Picture an arginine on the target's surface, positively charged, with a greasy patch beside it. What should a binder put next to it, and what should it lay across the grease? The target is an EndoU nuclease-like protein from Halobacteria, and this may be just one domain of it. The binder is a minibinder of 65 residues.

Target sequence: MLVGYGEGDLEADHLRRITDTLIDSSISASDLLEVVRSNGNLGETRWVVKKQNDVPGLDNDIVWIERGVPGDDGTGWRHIDDKHTSDLVNKYESIDSSDGVESLVNSIIRNPDRVTTTSDGKAVFVYKVESDKKPVTVYVGSNGFTQTAYPQNLP
Starting binder sequence: SAIERLGRDGERLVRRLERSGEPEARRIGAALRPLYNLFANDPDDPDKVKLFRTVFNAYVDRYLN

Backbone model:
Amino acid sequence: MLVGYGEGDLEADHLRRITDTLIDSSISASDLLEVVRSNGNLGETRWVVKKQNDVPGLDNDIVWIERGVPGDDGTGWRHIDDKHTSDLVNKYESIDSSDGVESLVNSIIRNPDRVTTTSDGKAVFVYKVESDKKPVTVYVGSNGFTQTAYPQNLP
Amino acid sequence: SAIERLGRDGERLVRRLERSGEPEARRIGAALRPLYNLFANDPDDPDKVKLFRTVFNAYVDRYLN
Repeated sequence: MLVGYGEGDLEADHLRRITDTLIDSSISASDLLEVVRSNGNLGETRWVVKKQNDVPGLDNDIVWIERGVPGDDGTGWRHIDDKHTSDLVNKYESIDSSDGVESLVNSIIRNPDRVTTTSDGKAVFVYKVESDKKPVTVYVGSNGFTQTAYPQNLP
Repeated sequence: SAIERLGRDGERLVRRLERSGEPEARRIGAALRPLYNLFANDPDDPDKVKLFRTVFNAYVDRYLN
């Protein structure tokens, strides 16, 4: 039984989500071990995706996102939410909230239109949310850590 | 040692959850069992220890203490 803690219990909520994922058999114990071995902070992890095929720019088949750090120098979910949610909601008719943005990021990682790489070795997941607008890109480090997401035309 | 204590208390926690009359506790036990097994089968691997200890610490106060 997961018990909701007060304001300081975000780690417990993240671990509950991870535990529920194991129960549903979408992620194995070995997949979570890979997050730990990639220096992920499991207690800050919001979700984990296992890719079914090799992904250009990734060392492994696991992609995850952490709560992260807001601001220009931040990464992860709070960075995306702090710096990019307003732009995403304003630009795309089908995105109307922070929850919608997070759902979109998860969906892009699971089912991108394509994946390319940057010159500094990041994987870039690309998805055209609305046909007449810029695609949305999700930037993932080679270890599988989700860094940021925003609208971007790529060459 | 701390690792041996984690092994004993970890197994007790998982077993208690698995045998609980509460469906939510049984769900948690089912999720924790493979994590415990990964650690218990190779307790010299610090990443496996870290993985299990992290999740064990999240549940120990509710169900074992």

The arginine is the target's Arg37. Around it, target helices offer Leu15, Leu22, Ile23, Ala29, Leu32, Leu33 and Val36, with the more polar Arg16 and Thr19 at the far side. The starting binder meets them with its helices 2 and 3 and the loop between. Its Asp45 and Asp47 both form salt bridges with Arg37, and its Leu51 sits among Leu32, Leu33 and Val36.

Nothing here was tested at the bench: structures and binding outcomes alike are computed. Each design edits the incumbent, the best so far, and replaces it only if predicted to bind better.

Problem: Take P34W and L35Y together, both on binder helix 2. Pro34 only grazes the target's Ala29, while Leu35 rests against Leu22 and Ala29. Assuming this design were built, would it beat the incumbent at binding the target?

Solution: Probably not; it is predicted to fall far short, and the incumbent stays. Tyr35 keeps its neighbors and adds Leu32, but Trp34 finds no lasting partner. Perhaps two bulky rings are too much here, though the pair can't be separated.

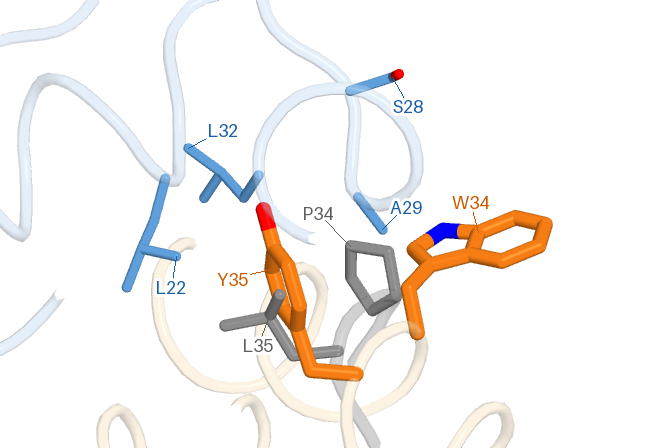
P34W and L35Y near the target's Leu22, Ala29 and Leu32, with old side chains in gray, new ones in orange and target residues in blue. Only one of the repeated predictions is pictured each time, with dashes for its possible hydrogen bonds; a bond that most other predictions lack is treated as absent in the text.

Problem: Now K50R, on binder helix 3. Lys50 lightly touches the target's Val36, and the edit keeps the positive charge. I'm tempted to drop K50R from the panel. Would that mean missing a better binder?

Solution: No, drop it; predicted binding declines, and the incumbent stays. Arg50 gains a hydrogen bond to the backbone of Val36, yet the whole binder shifts in its modelled pose. The contacts alone don't explain the loss.

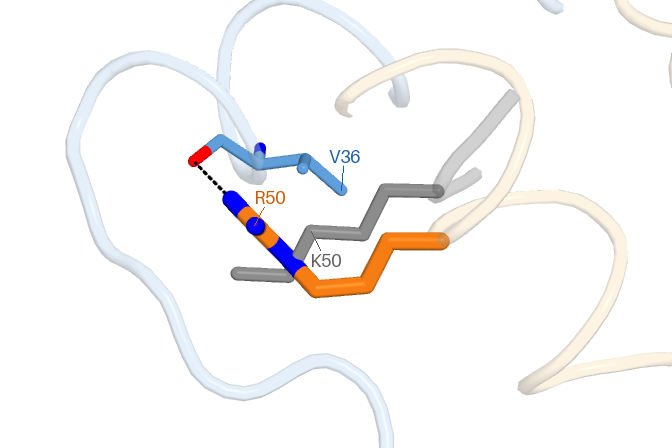
K50R beside the target's Val36.

Problem: Leu51, on binder helix 3, nestles among the target's Leu32, Leu33 and Val36. The edit is L51F, greasy for greasy but larger and aromatic. Does this design outperform the incumbent at binding?

Solution: No, it is predicted to underperform by a wide margin, so the incumbent stays. The model settles on no reliable placement, so there are no new contacts to read. Size is a plausible culprit, since the polarity hardly changes.

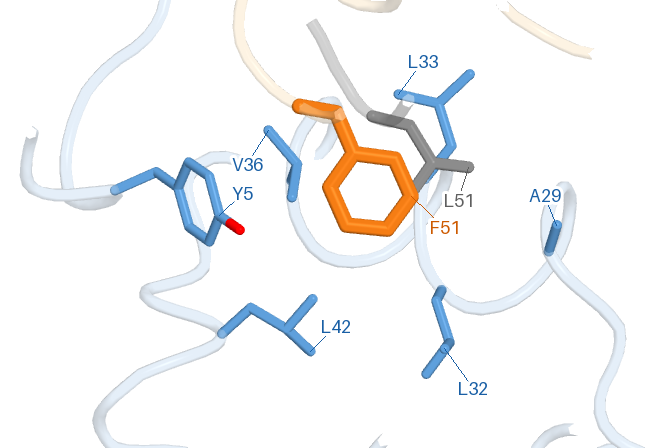
L51F with the target's Leu32, Leu33 and Val36 drawn nearby.

Problem: Two edits again, E22F and R27M. The binder's Glu22, in a loop, has no lasting target contact; Arg27, on helix 2, lies against the target's Ile23. Does the binder bind the target better with E22F and R27M?

Solution: No, worse, by prediction; the incumbent is unchanged. Met27 still covers Ile23 and Phe22 still touches nothing lasting. Nearby, Ile28 reaches Thr19 and Ala31 reaches Leu22, but Thr54 lets go of Leu15. These contacts don't settle the matter, and neither edit can be blamed alone.

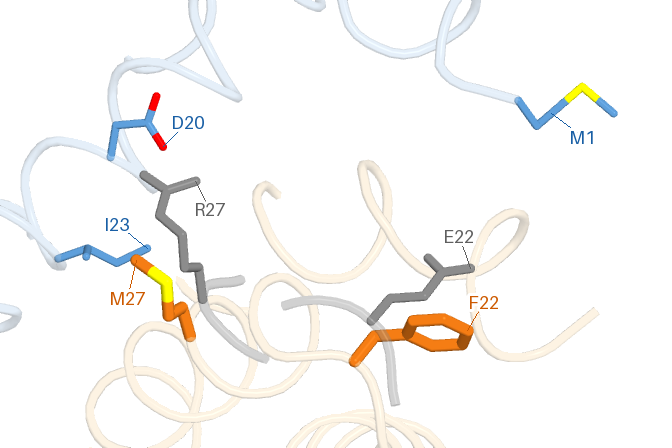
E22F and R27M, with the target's Asp20 and Ile23.

Problem: Back to the arginine. D47A removes an acid on binder helix 3 that touches the target's Val36 and Arg37 and forms a salt bridge with the latter. With it comes T54L, where Thr54 sits on Leu15. Assuming this design were built, would it beat the incumbent?

Solution: Probably not; they'd be about even by prediction, and the incumbent stays. Ala47 still touches Arg37, without the salt bridge, and Leu54 stays on Leu15. Tyr59 also picks up Arg16. Either the lost charge matters little or the other edit makes up for it; this design can't say which.

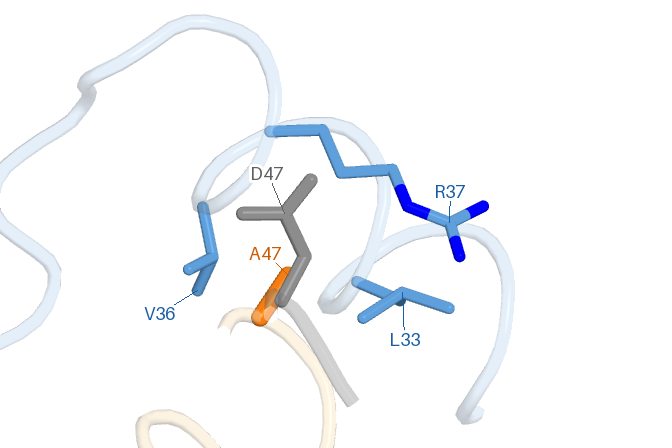
D47A by the target's Leu33, Val36 and Arg37.

Problem: P34I revisits the proline that grazes the target's Ala29, and Y63D puts an acid on helix 3 where Tyr63 has no lasting contact. I'm tempted to drop this pair from the panel. Would that mean missing a better binder?

Solution: No, drop it; binding is predicted to decline sharply, and the incumbent stays. Ile34 still only grazes Ala29, Asp63 finds nothing, and the binder's Leu38 loses its hold on Ala29. That lost greasy contact may contribute, but the blame can't be divided.

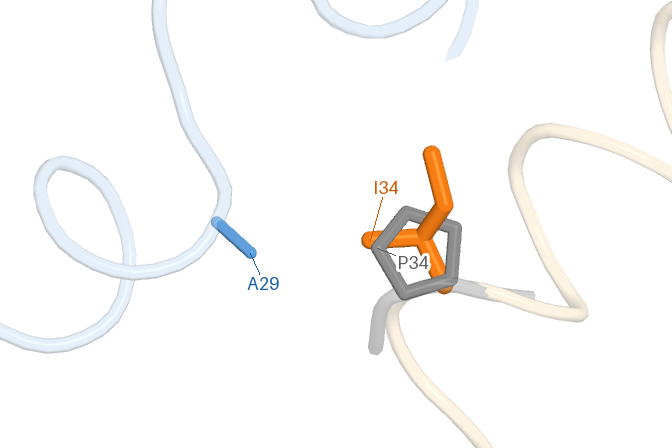
P34I next to the target's Ala29.

Problem: D47Y trades the acid facing Val36 and Arg37 for a large aromatic ring, and Y63F strips a hydroxyl from a residue without lasting target contact. Does this design outperform the incumbent at binding?

Solution: No, the two are predicted to perform alike, so the incumbent stays. Tyr47 still covers Val36 and Arg37, though the salt bridge is gone. Contact with its broad ring may offset the lost charge.

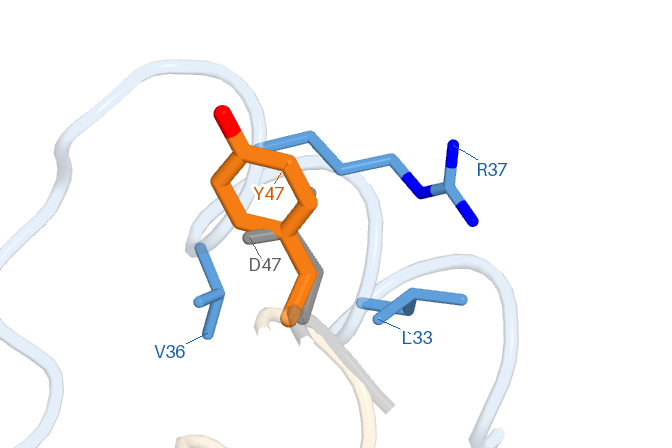
D47Y against the target's Leu33, Val36 and Arg37.

Problem: The other acid is Asp45, in the loop before helix 3, also in a salt bridge with Arg37. The edit is D45N: nearly the same size, no charge. Does the binder bind the target better with D45N?

Solution: No, much worse, by prediction, and the incumbent stays. Asn45 makes no lasting contact with the target, and Lys48 no longer sits near Arg37. With size almost unchanged, the missing negative charge is the likely reason.

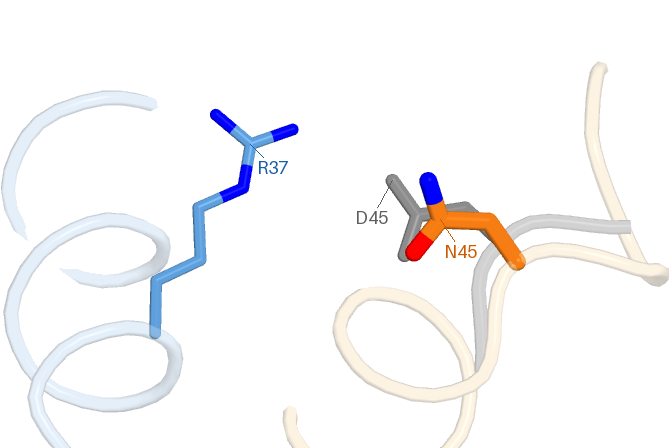
D45N facing the target's Arg37.

Problem: P34V puts another greasy side chain beside Ala29, and A58F swaps a tiny residue on binder helix 3, resting on the target's Leu15, for a large ring. Assuming this design were built, would it beat the incumbent?

Solution: Probably not; it is predicted to fall short, and the incumbent stays. Phe58 spreads over Ala12, Leu15 and Arg16, while Val34 still just grazes Ala29. More contact doesn't bring better predicted binding; bulk at 58 may cost something elsewhere, but the edits came as a pair.

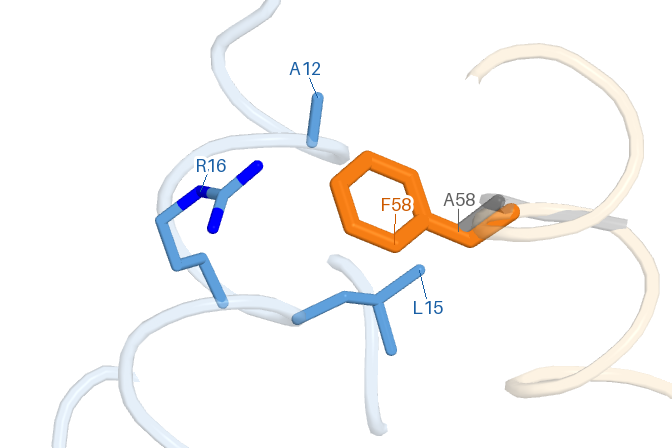
A58F over the target's Ala12, Leu15 and Arg16.

Problem: E22Q neutralizes a loop residue with no lasting contact, and D47S replaces the acid at Val36 and Arg37 with something small and polar. I'm tempted to drop this pair from the panel. Would that mean missing a better binder?

Solution: No, it is predicted to bind about the same, so the incumbent stays. Ser47 still touches Arg37 but loses Val36 and the salt bridge. Perhaps Asp45, still in place, supplies enough charge for that arginine.

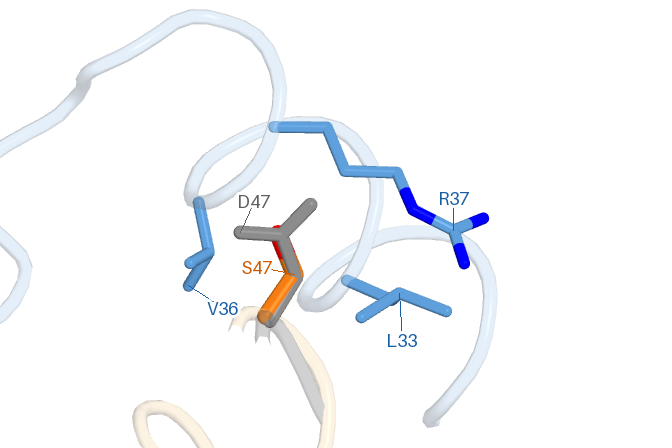
D47S near the target's Leu33, Val36 and Arg37.

Problem: L51R puts a long, charged side chain where Leu51 sits among the target's Leu32, Leu33 and Val36. Does this design outperform the incumbent at binding?

Solution: No, it is predicted to underperform badly, and the incumbent stays. Again the model can't place the binder dependably. A positive charge is a poor match for a greasy pocket, which is the likely trouble.

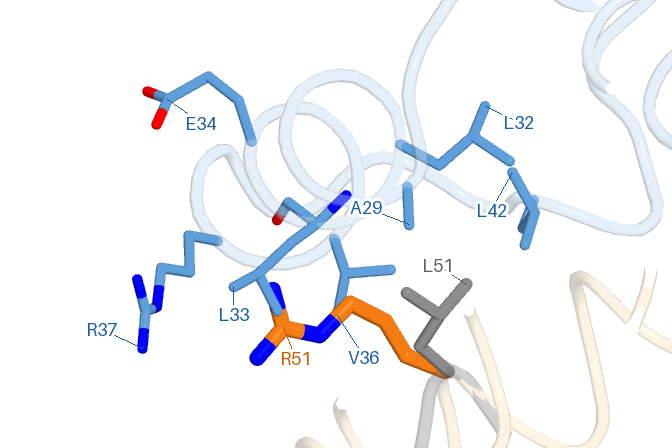
L51R, laid onto the incumbent's pose, among the target's Leu32, Leu33 and Val36.

Problem: On binder helix 2, A31F enlarges a small residue that touches Ile23, and L35M swaps one greasy side chain for another where Leu35 meets Leu22 and Ala29. Does the binder bind the target better with A31F and L35M?

Solution: Yes, better, by prediction, and both edits join the incumbent. Phe31 now reaches Thr19, Leu22, Ile23 and Leu32; Met35 touches Ala29 and Leu32. The pose shifts, and Tyr59 gains Arg16 while Thr54 loses Leu15. The ring's wider greasy cover is a likely help, though the edits arrive together.

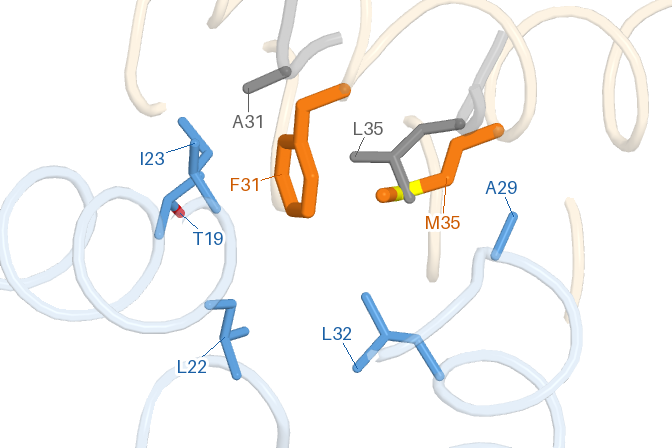
A31F and L35M with the target's Thr19, Leu22, Ile23, Ala29 and Leu32.

Problem: F31H replaces that new phenylalanine, now on Thr19, Leu22, Ile23 and Leu32, with a smaller, more polar ring. R62L removes a positive charge on helix 3 lying close to the target's Arg16. Assuming this design were built, would it beat the incumbent?

Solution: Probably not; it is predicted to fall short, so Phe31 and Arg62 stay. His31 keeps Leu22 and Ile23 and bonds to the backbone of Leu22, but gives up Thr19 and Leu32. Leu62 only brushes Leu2. The lost greasy cover fits the decline, with the usual caution about paired edits.

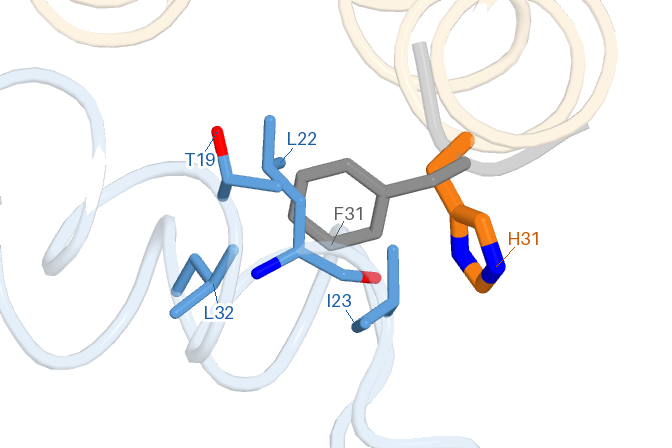
F31H among the target's Thr19, Leu22, Ile23 and Leu32.

Problem: Val55, on binder helix 3, touches the target's Thr19. The edit, V55F, is alone this time. I'm tempted to drop V55F from the panel. Would that mean missing a better binder?

Solution: Yes, keep it; it is predicted to bind better, and V55F joins the incumbent. Phe55 settles against Leu15, Leu22 and Leu32, and Thr54 returns to Leu15, though Pro34 and Met35 each lose a contact. A large greasy ring among leucines is a sensible match.

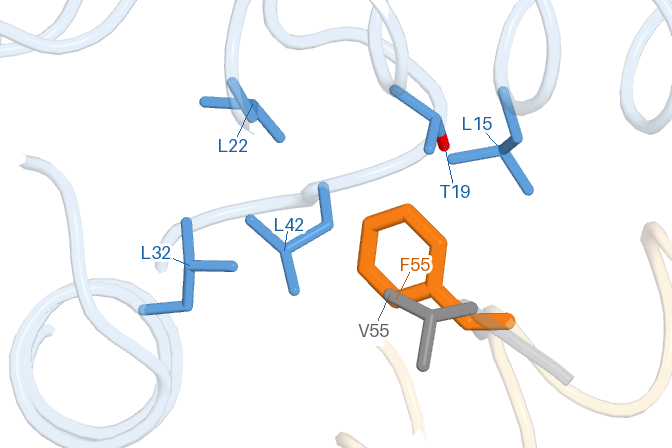
V55F with the target's Leu15, Thr19, Leu22 and Leu32.

Problem: D47T removes the acid at Val36 and Arg37 once more. Y59L removes a tyrosine that lies on Arg16 and hydrogen-bonds to Thr19. Does this design outperform the incumbent at binding?

Solution: No, it is predicted to underperform by a wide margin, and the incumbent stays. Thr47 touches Leu33, Val36 and Arg37, but Leu59 only skims Arg16 and cannot make the side-chain hydrogen bond. Suspicion falls on Y59L, but nothing here isolates it.

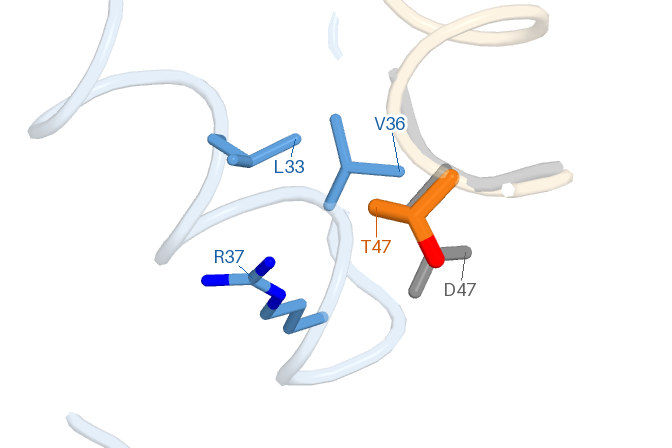
D47T beside the target's Leu33, Val36 and Arg37.

Problem: D47A returns, now alone and on the improved incumbent, where Asp47 still touches Val36 and holds its salt bridge with Arg37. Does the binder bind the target better with D47A?

Solution: No, about the same, by prediction, so the incumbent stays. Ala47 keeps only Arg37. With no partner edit to compensate, the acid at 47 looks dispensable in this setting.

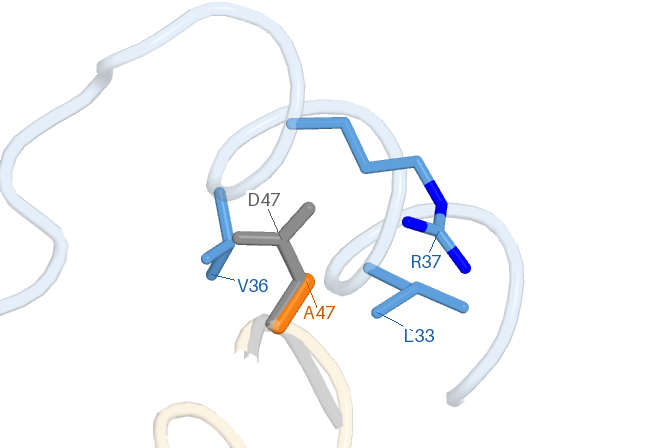
D47A on the improved incumbent, near the target's Leu33, Val36 and Arg37.

Problem: D47N keeps the size of Asp47, which touches Val36 and Arg37, and removes only its charge. Assuming this design were built, would it beat the incumbent?

Solution: Probably not; they'd be about even by prediction, and the incumbent stays. Asn47 still touches Val36 and Arg37. Compare D45N: the same change of chemistry, a very different forecast, so the charge seems to matter mainly at 45.

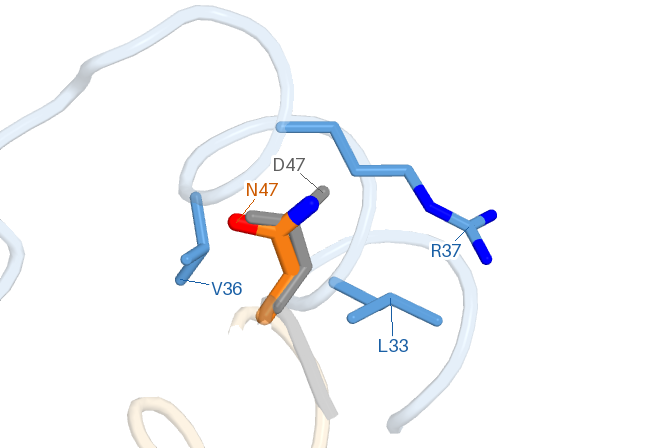
D47N against the target's Leu33, Val36 and Arg37.

Problem: F55D puts a small acid where Phe55 meets the target's Leu15, Leu22 and Leu32. I'm tempted to drop F55D from the panel. Would that mean missing a better binder?

Solution: No, drop it; binding is predicted to decline sharply, and Phe55 stays. The model offers no trustworthy placement. A negative charge facing leucines, with the ring's greasy surface gone, is the likely reason.

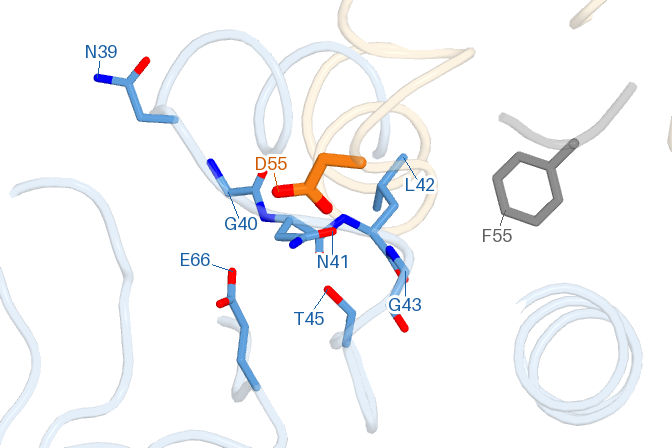
F55D, laid onto the incumbent's pose, with the target's Asn39, Leu42 and Glu66 among the residues drawn.

Problem: D45K reverses the charge at the loop position whose acid forms a salt bridge with Arg37. Does this design outperform the incumbent at binding?

Solution: No, it is predicted to underperform by a wide margin, and the incumbent stays. Once more no dependable pose emerges. Lysine and arginine are both positive, so repulsion probably replaces attraction.

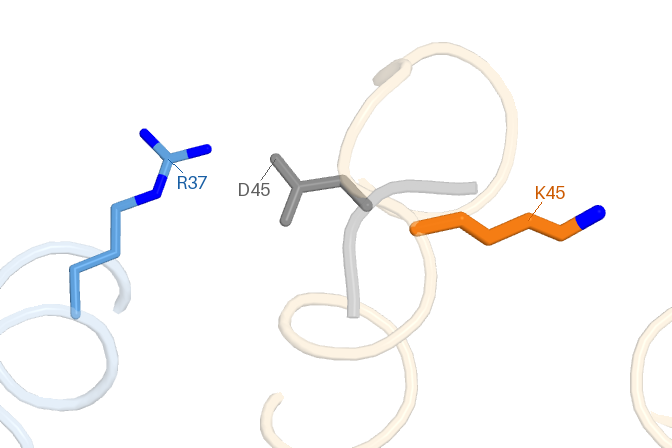
D45K, laid onto the incumbent's pose, facing the target's Arg37.

So the incumbent stands as the overall best: the starting binder with A31F, L35M and V55F, predicted to bind far better than the start.

Final binder sequence: SAIERLGRDGERLVRRLERSGEPEARRIGAFLRPMYNLFANDPDDPDKVKLFRTFFNAYVDRYLN

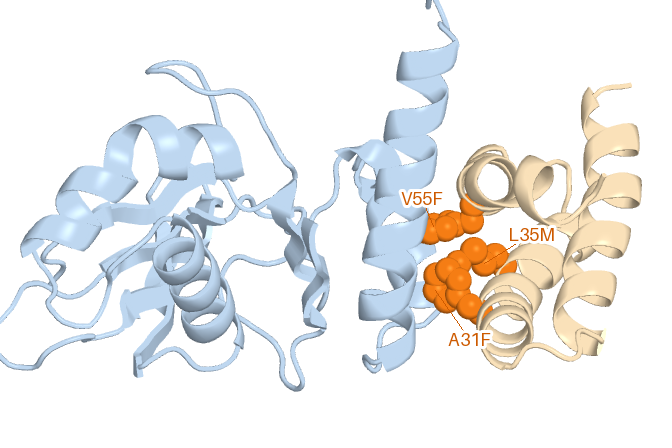
The whole final complex, target in pale blue and binder in pale orange, with the side chains that differ from the start as orange spheres.

What, then, does this target want from a binder? For Arg37, the predictions favor an acid at binder position 45; losing or reversing that charge is costly. Position 47 is forgiving: alanine and asparagine alone do about as well as aspartate, and tyrosine and serine did too in paired designs.

For the greasy patch, they favor broad, greasy side chains in the right places. Phenylalanine at 55 helps by itself, and aspartate there is ruinous. Phenylalanine at 31 looks helpful, but it came with methionine at 35, and its swap to histidine came with another edit. Position 51 favors leucine over both phenylalanine and arginine, so greasy is not enough; the size must suit the spot.

Some advice is softer. Keep lysine at 50, since even arginine is predicted to hurt. Keep tyrosine at 59, alanine at 58 and proline at 34, remembering that these were only ever changed in company. And beware of counting touches: a new contact or hydrogen bond did not always come with better predicted binding.